Designing a minibinder against the cyanophage baseplate Pam3 plug gp18 domain-containing protein

A leucine on one of the target's strands stood out in the site: its backbone paired with a strand of the binder, while the binder's side chains gathered around it. The target was the cyanophage baseplate Pam3 plug gp18 domain-containing protein from Carnobacteriaceae, possibly a single domain of it.

Target sequence: MKYNSYISFSAEEIPVKFEVKLGNDIFVLGINHNREFNFLTVDLFDVNKNSIVLGEKLLLRQPLFEGLVDSRLPAPTIIPYDNSNMEQRATILNICKTVFLYIDDGGV

Starting design, a 76-residue minibinder: DPIIAELKEKFGDRATARLLPDDQDGSPYYRVNIRTDDGVILTVYAYPGRTYKVDFDEPEPFVEYILAAYEKYRNQ

Here is the predicted structure of the unmutated complex.
Amino acid sequence: MKYNSYISFSAEEIPVKFEVKLGNDIFVLGINHNREFNFLTVDLFDVNKNSIVLGEKLLLRQPLFEGLVDSRLPAPTIIPYDNSNMEQRATILNICKTVFLYIDDGGV
Amino acid sequence: DPIIAELKEKFGDRATARLLPDDQDGSPYYRVNIRTDDGVILTVYAYPGRTYKVDFDEPEPFVEYILAAYEKYRNQ
Repeated sequence: MKYNSYISFSAEEIPVKFEVKLGNDIFVLGINHNREFNFLTVDLFDVNKNSIVLGEKLLLRQPLFEGLVDSRLPAPTIIPYDNSNMEQRATILNICKTVFLYIDDGGV
Repeated sequence: DPIIAELKEKFGDRATARLLPDDQDGSPYYRVNIRTDDGVILTVYAYPGRTYKVDFDEPEPFVEYILAAYEKYRNQ
């Protein structure tokens, strides 16, 4: 099964910061564009806007925060993905259009 | 990898690094995670020859680049 639920935001608003519920907790996400190397990044903040992770590169088919062990991280997996399998990378041009930040909470 | 070893020498358990292929052209880069004194996890991307000016296998310029990124965070 492909991913179904995703984080909703507008690519036209990047750089953007917004609240999102991930599992049972509320977080703030920041989405930014590195213009020098042309990739997107994600900042993760708690509900009180304390920084948890800064500068995570947004890579197609690679879960965010992969390999990090920290109790403050969101319970569900967040993965940039293209259900059509047409895209080769996540970009400022295709995010929120064909590539989405899907939420995988274990399929329950 | 002498670059990763030097990073461990300077930062201990607060830093990890992985060598990964760039998703645009496959060029190698390091994804570096640094846990700051105030508990924030910084992610820094270091591209040999592009983000630091020396050959891929020289650890000192790599660590200096990572330290500069950490200091930039501290000064915000």

That leucine, target L54, met the binder's third strand. The binder's second strand faced target E56, L68 and D70, and its loops reached target F37 and R89. Nothing was measured; every structure and outcome here came from computational prediction. All edits were to the binder, and each trial was made on the running best and compared with it.

Trial 1. R35T replaced a second-strand arginine that formed a salt bridge with target D70 and lay near the like charge of target R72. Computed binding stayed about level, and the starting design remained the running best. T35 made no steady contact. Losing an attraction and a repulsion together may have roughly balanced out.

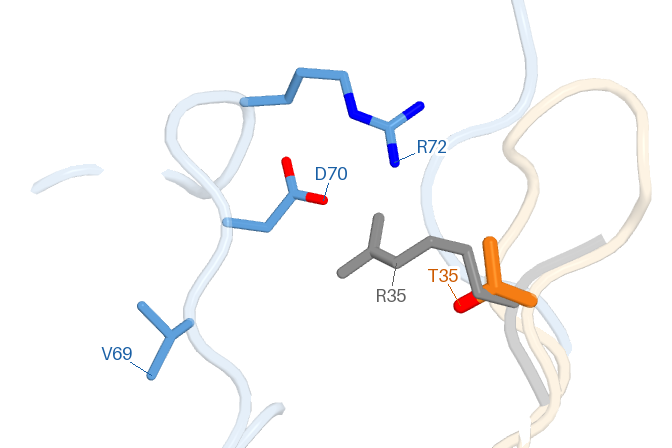
R35T beside target V69, D70 and R72, with the old side chain gray, the new one orange and target residues blue. Only one of the repeated predictions is pictured each time, with dashes for its possible hydrogen bonds; only those that persist from model to model count as bonds in the text.

Trial 2. D22L removed a first-strand aspartate paired with target K57. The edit was predicted to be tolerated, without benefit, and was not kept. L22 found no lasting partner, while binder Q24 gained contacts with target L59, L60 and A90. The salt bridge was probably dispensable, or offset by these loop contacts.

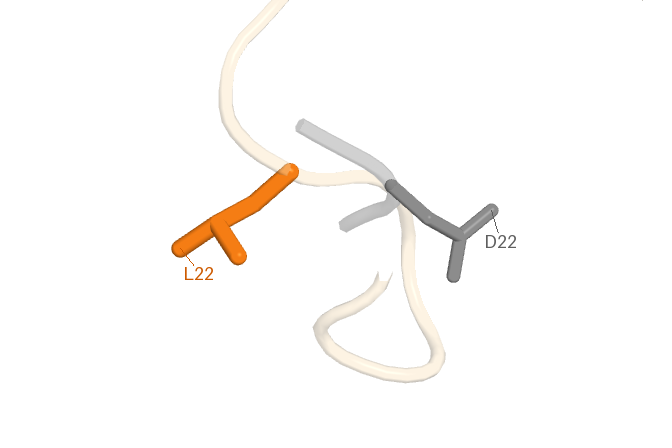
D22L, with the old binder laid onto the new pose and no target residue near enough to draw.

Trial 3. G39I put a branched side chain on a third-strand glycine whose backbone hydrogen-bonded to target R72. It was predicted to impair binding. The binder shifted, that bond disappeared, and neighboring V40 came away from target S51 and L54. Isoleucine was probably too bulky for the original arrangement.

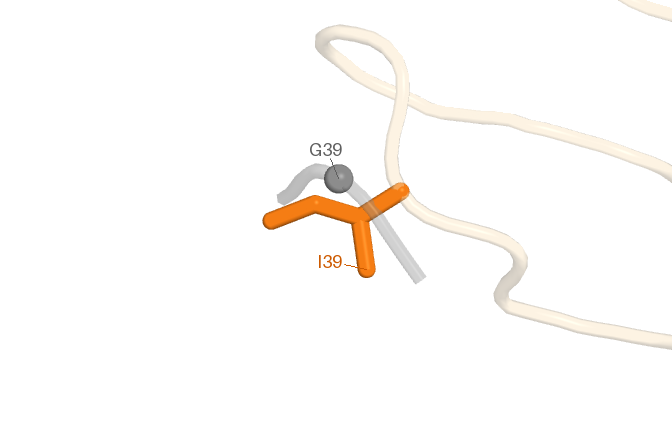
G39I, with the old binder superposed on the new pose and no target residue within drawing range.

Trial 4. Q24H and R50A changed loop residues that rested against target R89 and F37, respectively. Computed binding went down. H24 had no steady partner, although A50 still touched target F37. The binder moved, and its T51 and Y73 lost their packing on target F37 and L54. Either edit could have caused the displacement.

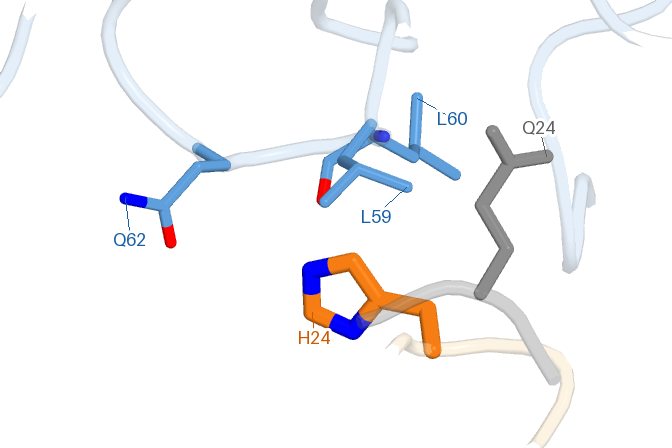
Q24H near target L59, L60 and Q62, with the old binder laid onto the new pose.

Trial 5. G39A added a methyl group to the glycine bonded to target R72. Predicted binding was essentially unchanged, and the edit was not carried forward. A39 retained the backbone hydrogen bond. Set beside G39I, this suggested that the position needed a small residue, though not necessarily glycine.

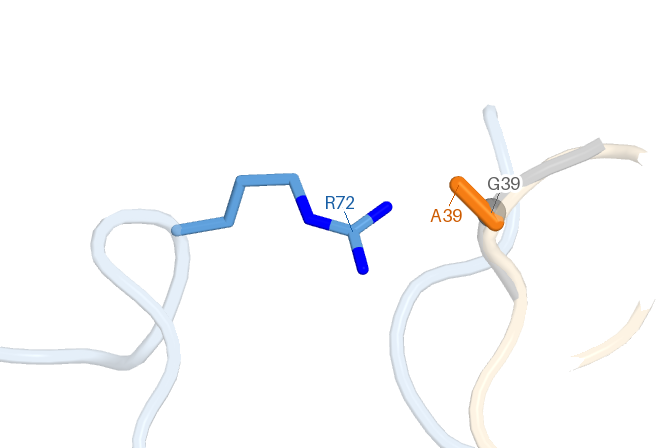
G39A next to target R72.

Trial 6. D23F and I41R were made together. Loop residue D23 had touched target L59 and paired with target R89; third-strand I41 had made backbone hydrogen bonds with target I52 and L54 and packed against target V53, L68 and D70. The pair was predicted to be damaging. No reliable placement of the binder emerged, so new contacts could not be read. A charge in the largely nonpolar surroundings of position 41 was a plausible cause, but neither edit was isolated.

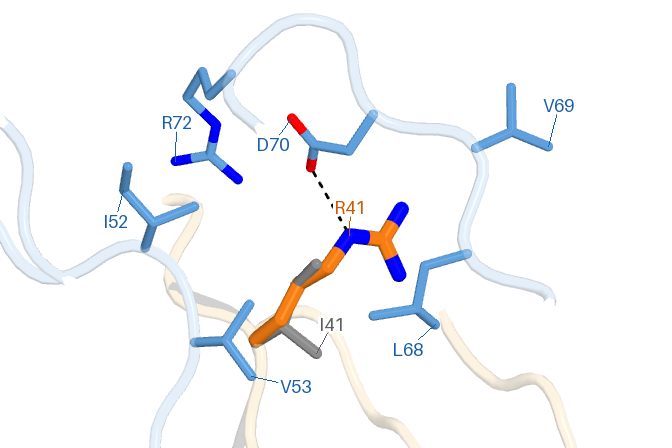
I41R among target I52, V53, L68, V69, D70 and R72.

Trial 7. N33R lengthened a second-strand residue that lay against target L68. It was predicted to improve binding, and this design became the running best. R33 kept that packing and added a salt bridge with target E56 and a hydrogen bond to the backbone of target E66. Binder R31 gave up its own bridge to target E56, while binder T43 gained a hydrogen bond to it. Arginine probably suited the spot because its long stem could cover the leucine while its charged tip reached the polar groups.

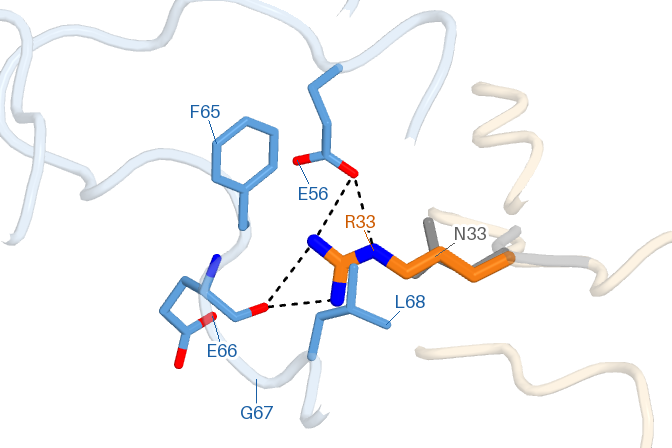
N33R with target E56, F65, E66, G67 and L68.

Trial 8. L42A and Y45R altered the third strand, where L42 grazed target L54, and Y45 lay against target E56 and K57 and hydrogen-bonded to the latter's backbone. Computed binding went down sharply, and the binder could not be placed with confidence. Arginine may have been repelled by target K57, or the smaller alanine may have weakened the strand's support; the trial could not separate the two.

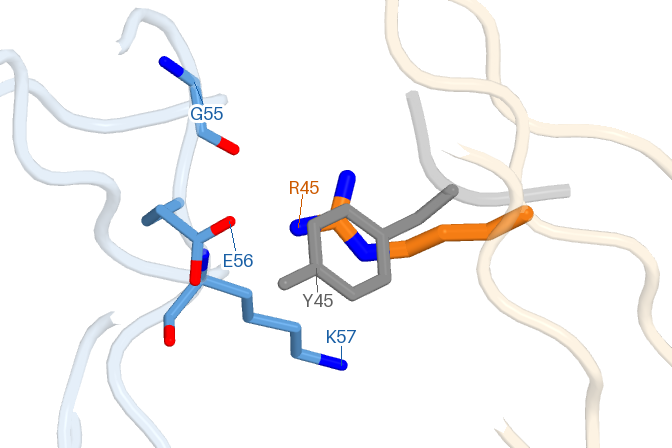
Y45R near target G55, E56 and K57, with the variant laid onto the earlier design's pose.

Trial 9. V40I enlarged a third-strand valine in contact with target S51 and L54. It was predicted to be tolerated, leaving the running best unchanged. I40 touched the same residues, so the extra methyl group apparently found little more to bury.

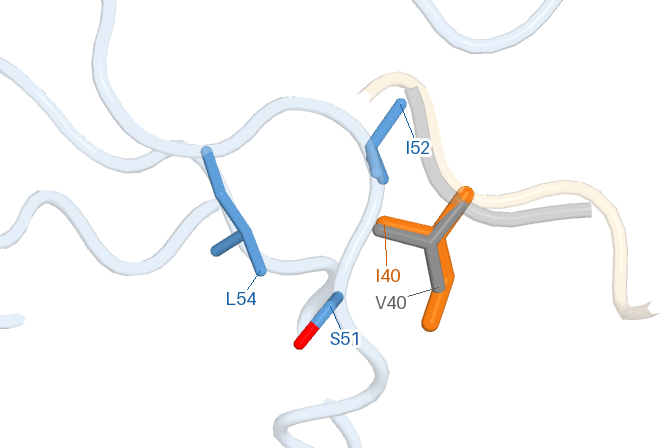
V40I beside target S51, I52 and L54.

Trial 10. R33E reversed the charge of the arginine engaging target E56, E66 and L68, and Y47L replaced a loop tyrosine hydrogen-bonded to target K57. Together they were predicted to impair binding. E33 kept only the packing on target L68, and L47 made no steady contact. Binder R31 resumed its bridge to target E56, evidently without making up the loss. Both the missing polar contacts and an acid facing an acid could have contributed.

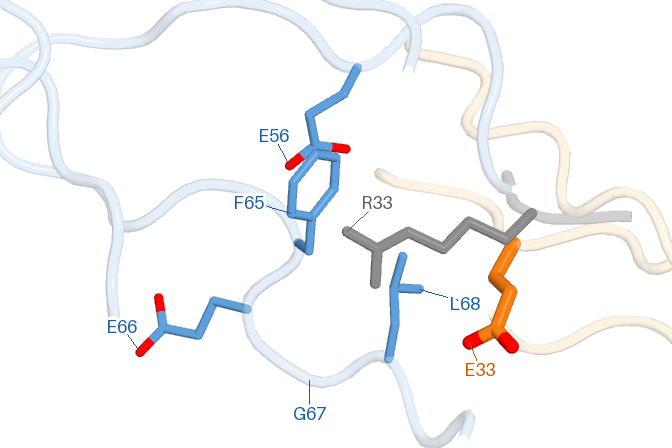
R33E with target E56, F65, E66, G67 and L68.

Trial 11. R35E replaced the arginine that, in the running best, paired with target D70, bonded to the backbone of target V69 and sat near target R72. Computed binding fell. E35 had no stable partner, the binder shifted, and its I41 lost contact with target D70. Since threonine had been tolerated here in the starting design, repulsion from that aspartate was a likelier reason than the missing salt bridge alone.

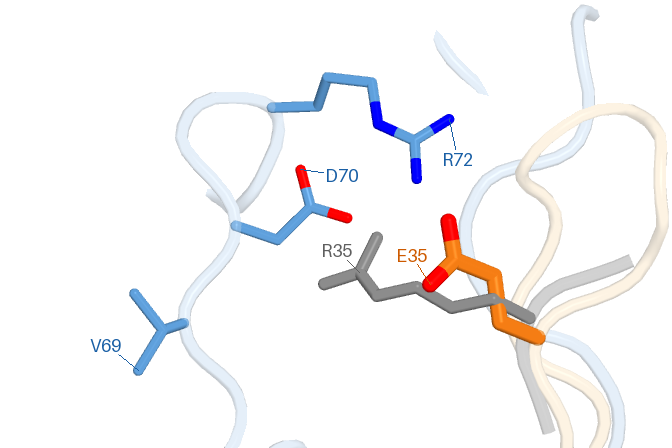
R35E near target V69, D70 and R72.

Trial 12. R33M exchanged the arginine contacting target E56, E66 and L68 for a long, uncharged side chain. The edit was predicted to be damaging. M33 still lay on target L68, but made neither the salt bridge nor the backbone hydrogen bond. This single edit suggested that arginine's advantage came from its charged, hydrogen-bonding tip more than from its length.

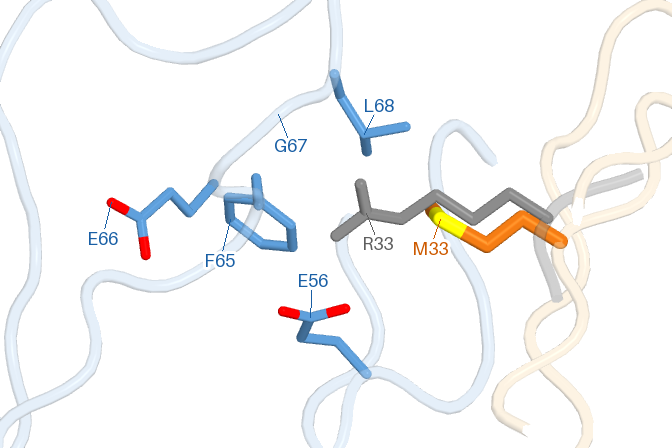
R33M alongside target E56, F65, E66, G67 and L68.

Trial 13. I41L swapped the isoleucine nestled against target V53, L68 and D70 for its isomer. Computed binding went down steeply. L41 kept the same packing partners and the backbone bonds to target I52 and L54, and only the packing of binder T43 on target E56 was lost. The contacts did not explain so large an effect. Leucine's different shape or weaker preference for strands may have mattered.

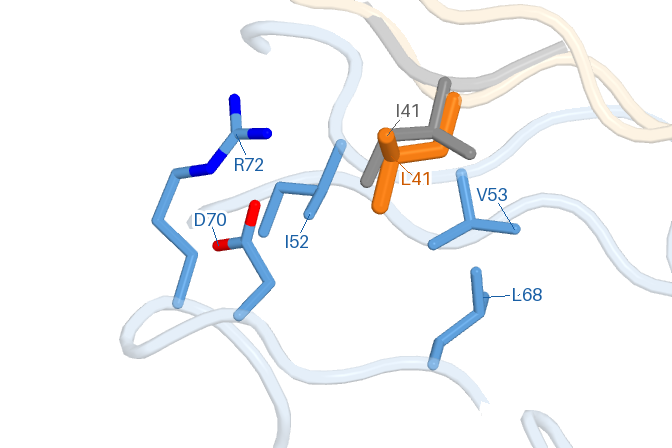
I41L among target I52, V53, L68, D70 and R72.

Trial 14. R31D reversed a second-strand arginine by then paired with target E66, and I41F put a ring in place of the isoleucine against target V53, L68 and D70. The combination was predicted to be tolerated, with no gain, and was not kept. D31 had no steady contact, while F41 preserved the isoleucine's contacts. The bridge from R31 thus seemed dispensable. Phenylalanine, like isoleucine, sits well in strands, which might explain why it fared better than leucine, although compensation between the edits could not be excluded.

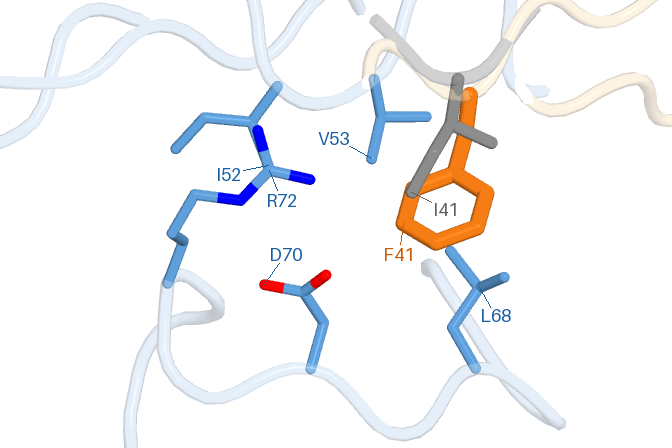
I41F among target I52, V53, L68, D70 and R72.

Trial 15. R31P and I41L changed the same pair, the arginine bridging to target E66 and the isoleucine against target V53, L68 and D70. They were predicted to impair binding severely. P31 made no lasting contact, L41 kept the usual partners, and binder R33 lost its bond to the backbone of target E66. Proline may have distorted the second strand, but I41L alone had already produced a large predicted loss.

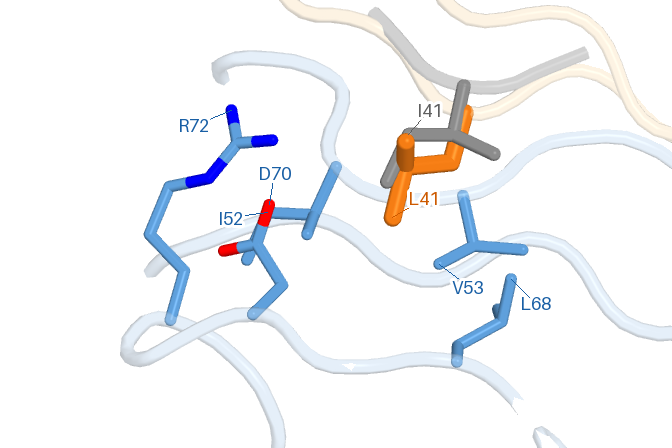
I41L with target I52, V53, L68, D70 and R72.

Trial 16. R35E and V40I were combined, replacing the arginine that engaged target V69 and D70 and the valine on target S51 and L54. Computed binding dropped a long way. I40 held its contacts and E35 made none that lasted. The binder shifted, its R33 left target E66 and L68, and its residues 27 to 29 met target K57, F37 and F39. Repulsion from target D70 probably contributed again, and the larger loss hinted that V40I was less harmless in this company.

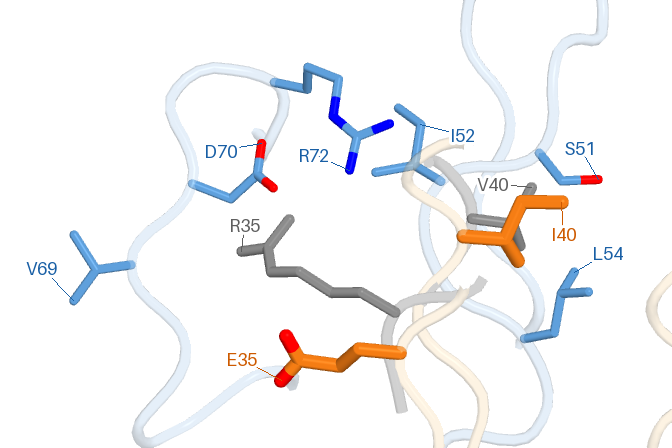
V40I and R35E with target S51, I52, L54, V69, D70 and R72.

Trial 17. R33Y replaced the arginine at target E56, E66 and L68, and Y47D the tyrosine bonded to target K57. This pair was predicted to be damaging. Y33 lay against target E56, F65 and L68, and hydrogen-bonded to the glutamate and to the phenylalanine's backbone. D47 formed no steady contact, despite a charge opposite to that of target K57. The ring's contacts apparently did not make up for the loss of the arginine, of Y47, or of both.

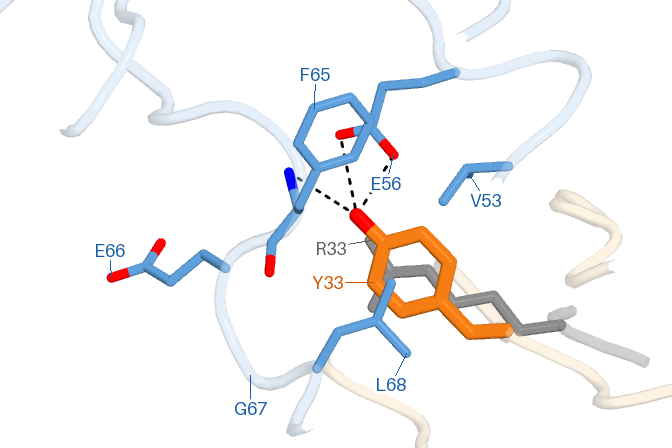
R33Y near target V53, E56, F65, E66, G67 and L68.

Trial 18. Q24N shortened the loop residue on target R89. T43N changed a third-strand threonine that paired backbone to backbone with target L54 and both touched and hydrogen-bonded to target E56. The edits were predicted to be advantageous, and both entered the running best. N24 still touched target R89. N43 kept the threonine's hydrogen bonds, added one to the backbone of target L54 and settled against target G55. Binder Y45 also bonded to that glycine's backbone, and binder D23 packed against target R89. A closer fit along the paired strands was a plausible reason, though neither edit was tried alone.

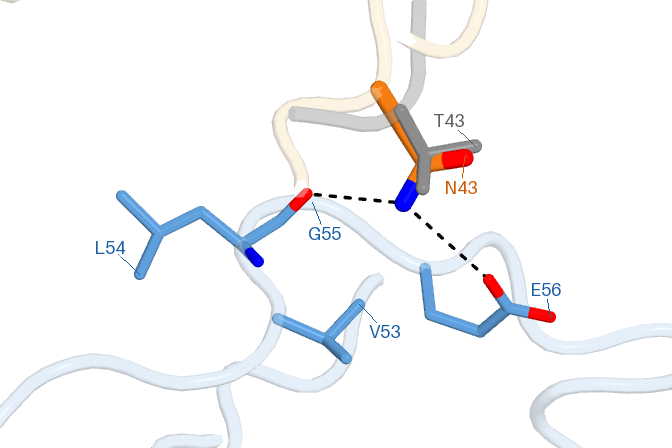
T43N beside target V53, L54, G55 and E56.

Trial 19. V40I, at the valine touching target S51 and L54, came with Y52D, at a binder loop residue with no steady target contact. Computed binding went down, and neither edit was kept. I40 had the same partners and D52 had none, so the contacts offered no explanation. As V40I alone had been tolerated earlier, Y52D was the likelier cause, perhaps through an effect on the binder's own fold.

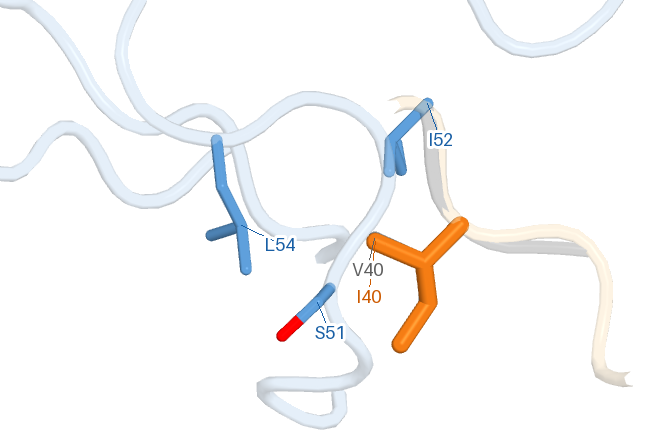
V40I with target S51, I52 and L54.

The best design overall came from trial 18 and carried Q24N, N33R and T43N. It was predicted to bind far better than the starting design, and its interface was modelled with confidence.

Final sequence: DPIIAELKEKFGDRATARLLPDDNDGSPYYRVRIRTDDGVILNVYAYPGRTYKVDFDEPEPFVEYILAAYEKYRNQ

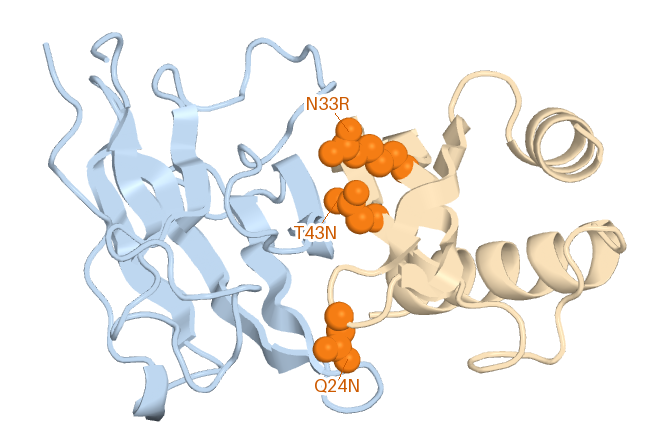
The whole final complex, with the target pale blue, the binder pale orange and the side chains that differ from the start as orange spheres.

For this target, the predictions favored a binder strand that paired with the backbone of target I52 and L54 through binder positions 41 and 43. Position 41 was well served by isoleucine against target V53 and L68, and phenylalanine was tolerated alongside R31D. Around it, the favored designs had a small residue at binder position 39, valine at 40 and asparagine at 43, the last tested only together with N24. On the adjacent strand, arginine at binder position 33 gave the only isolated gain, joining target E56, the backbone of target E66 and target L68. Binder Y45 and Y47 covered the region around target F39 and K57; variants lacking either fared worse, though each carried a second edit.

The predictions were indifferent to losing the salt bridges of binder D22 and R35 to the uncharged residues tried. They disfavored an acid at binder position 35 facing target D70, loss of the arginine at 33, a bulky residue at 39, and leucine at 41, however conservative that swap looked. Arginine at binder position 41 or 45, proline at 31 and aspartate at 52 were also suspect, on the weaker evidence of paired edits.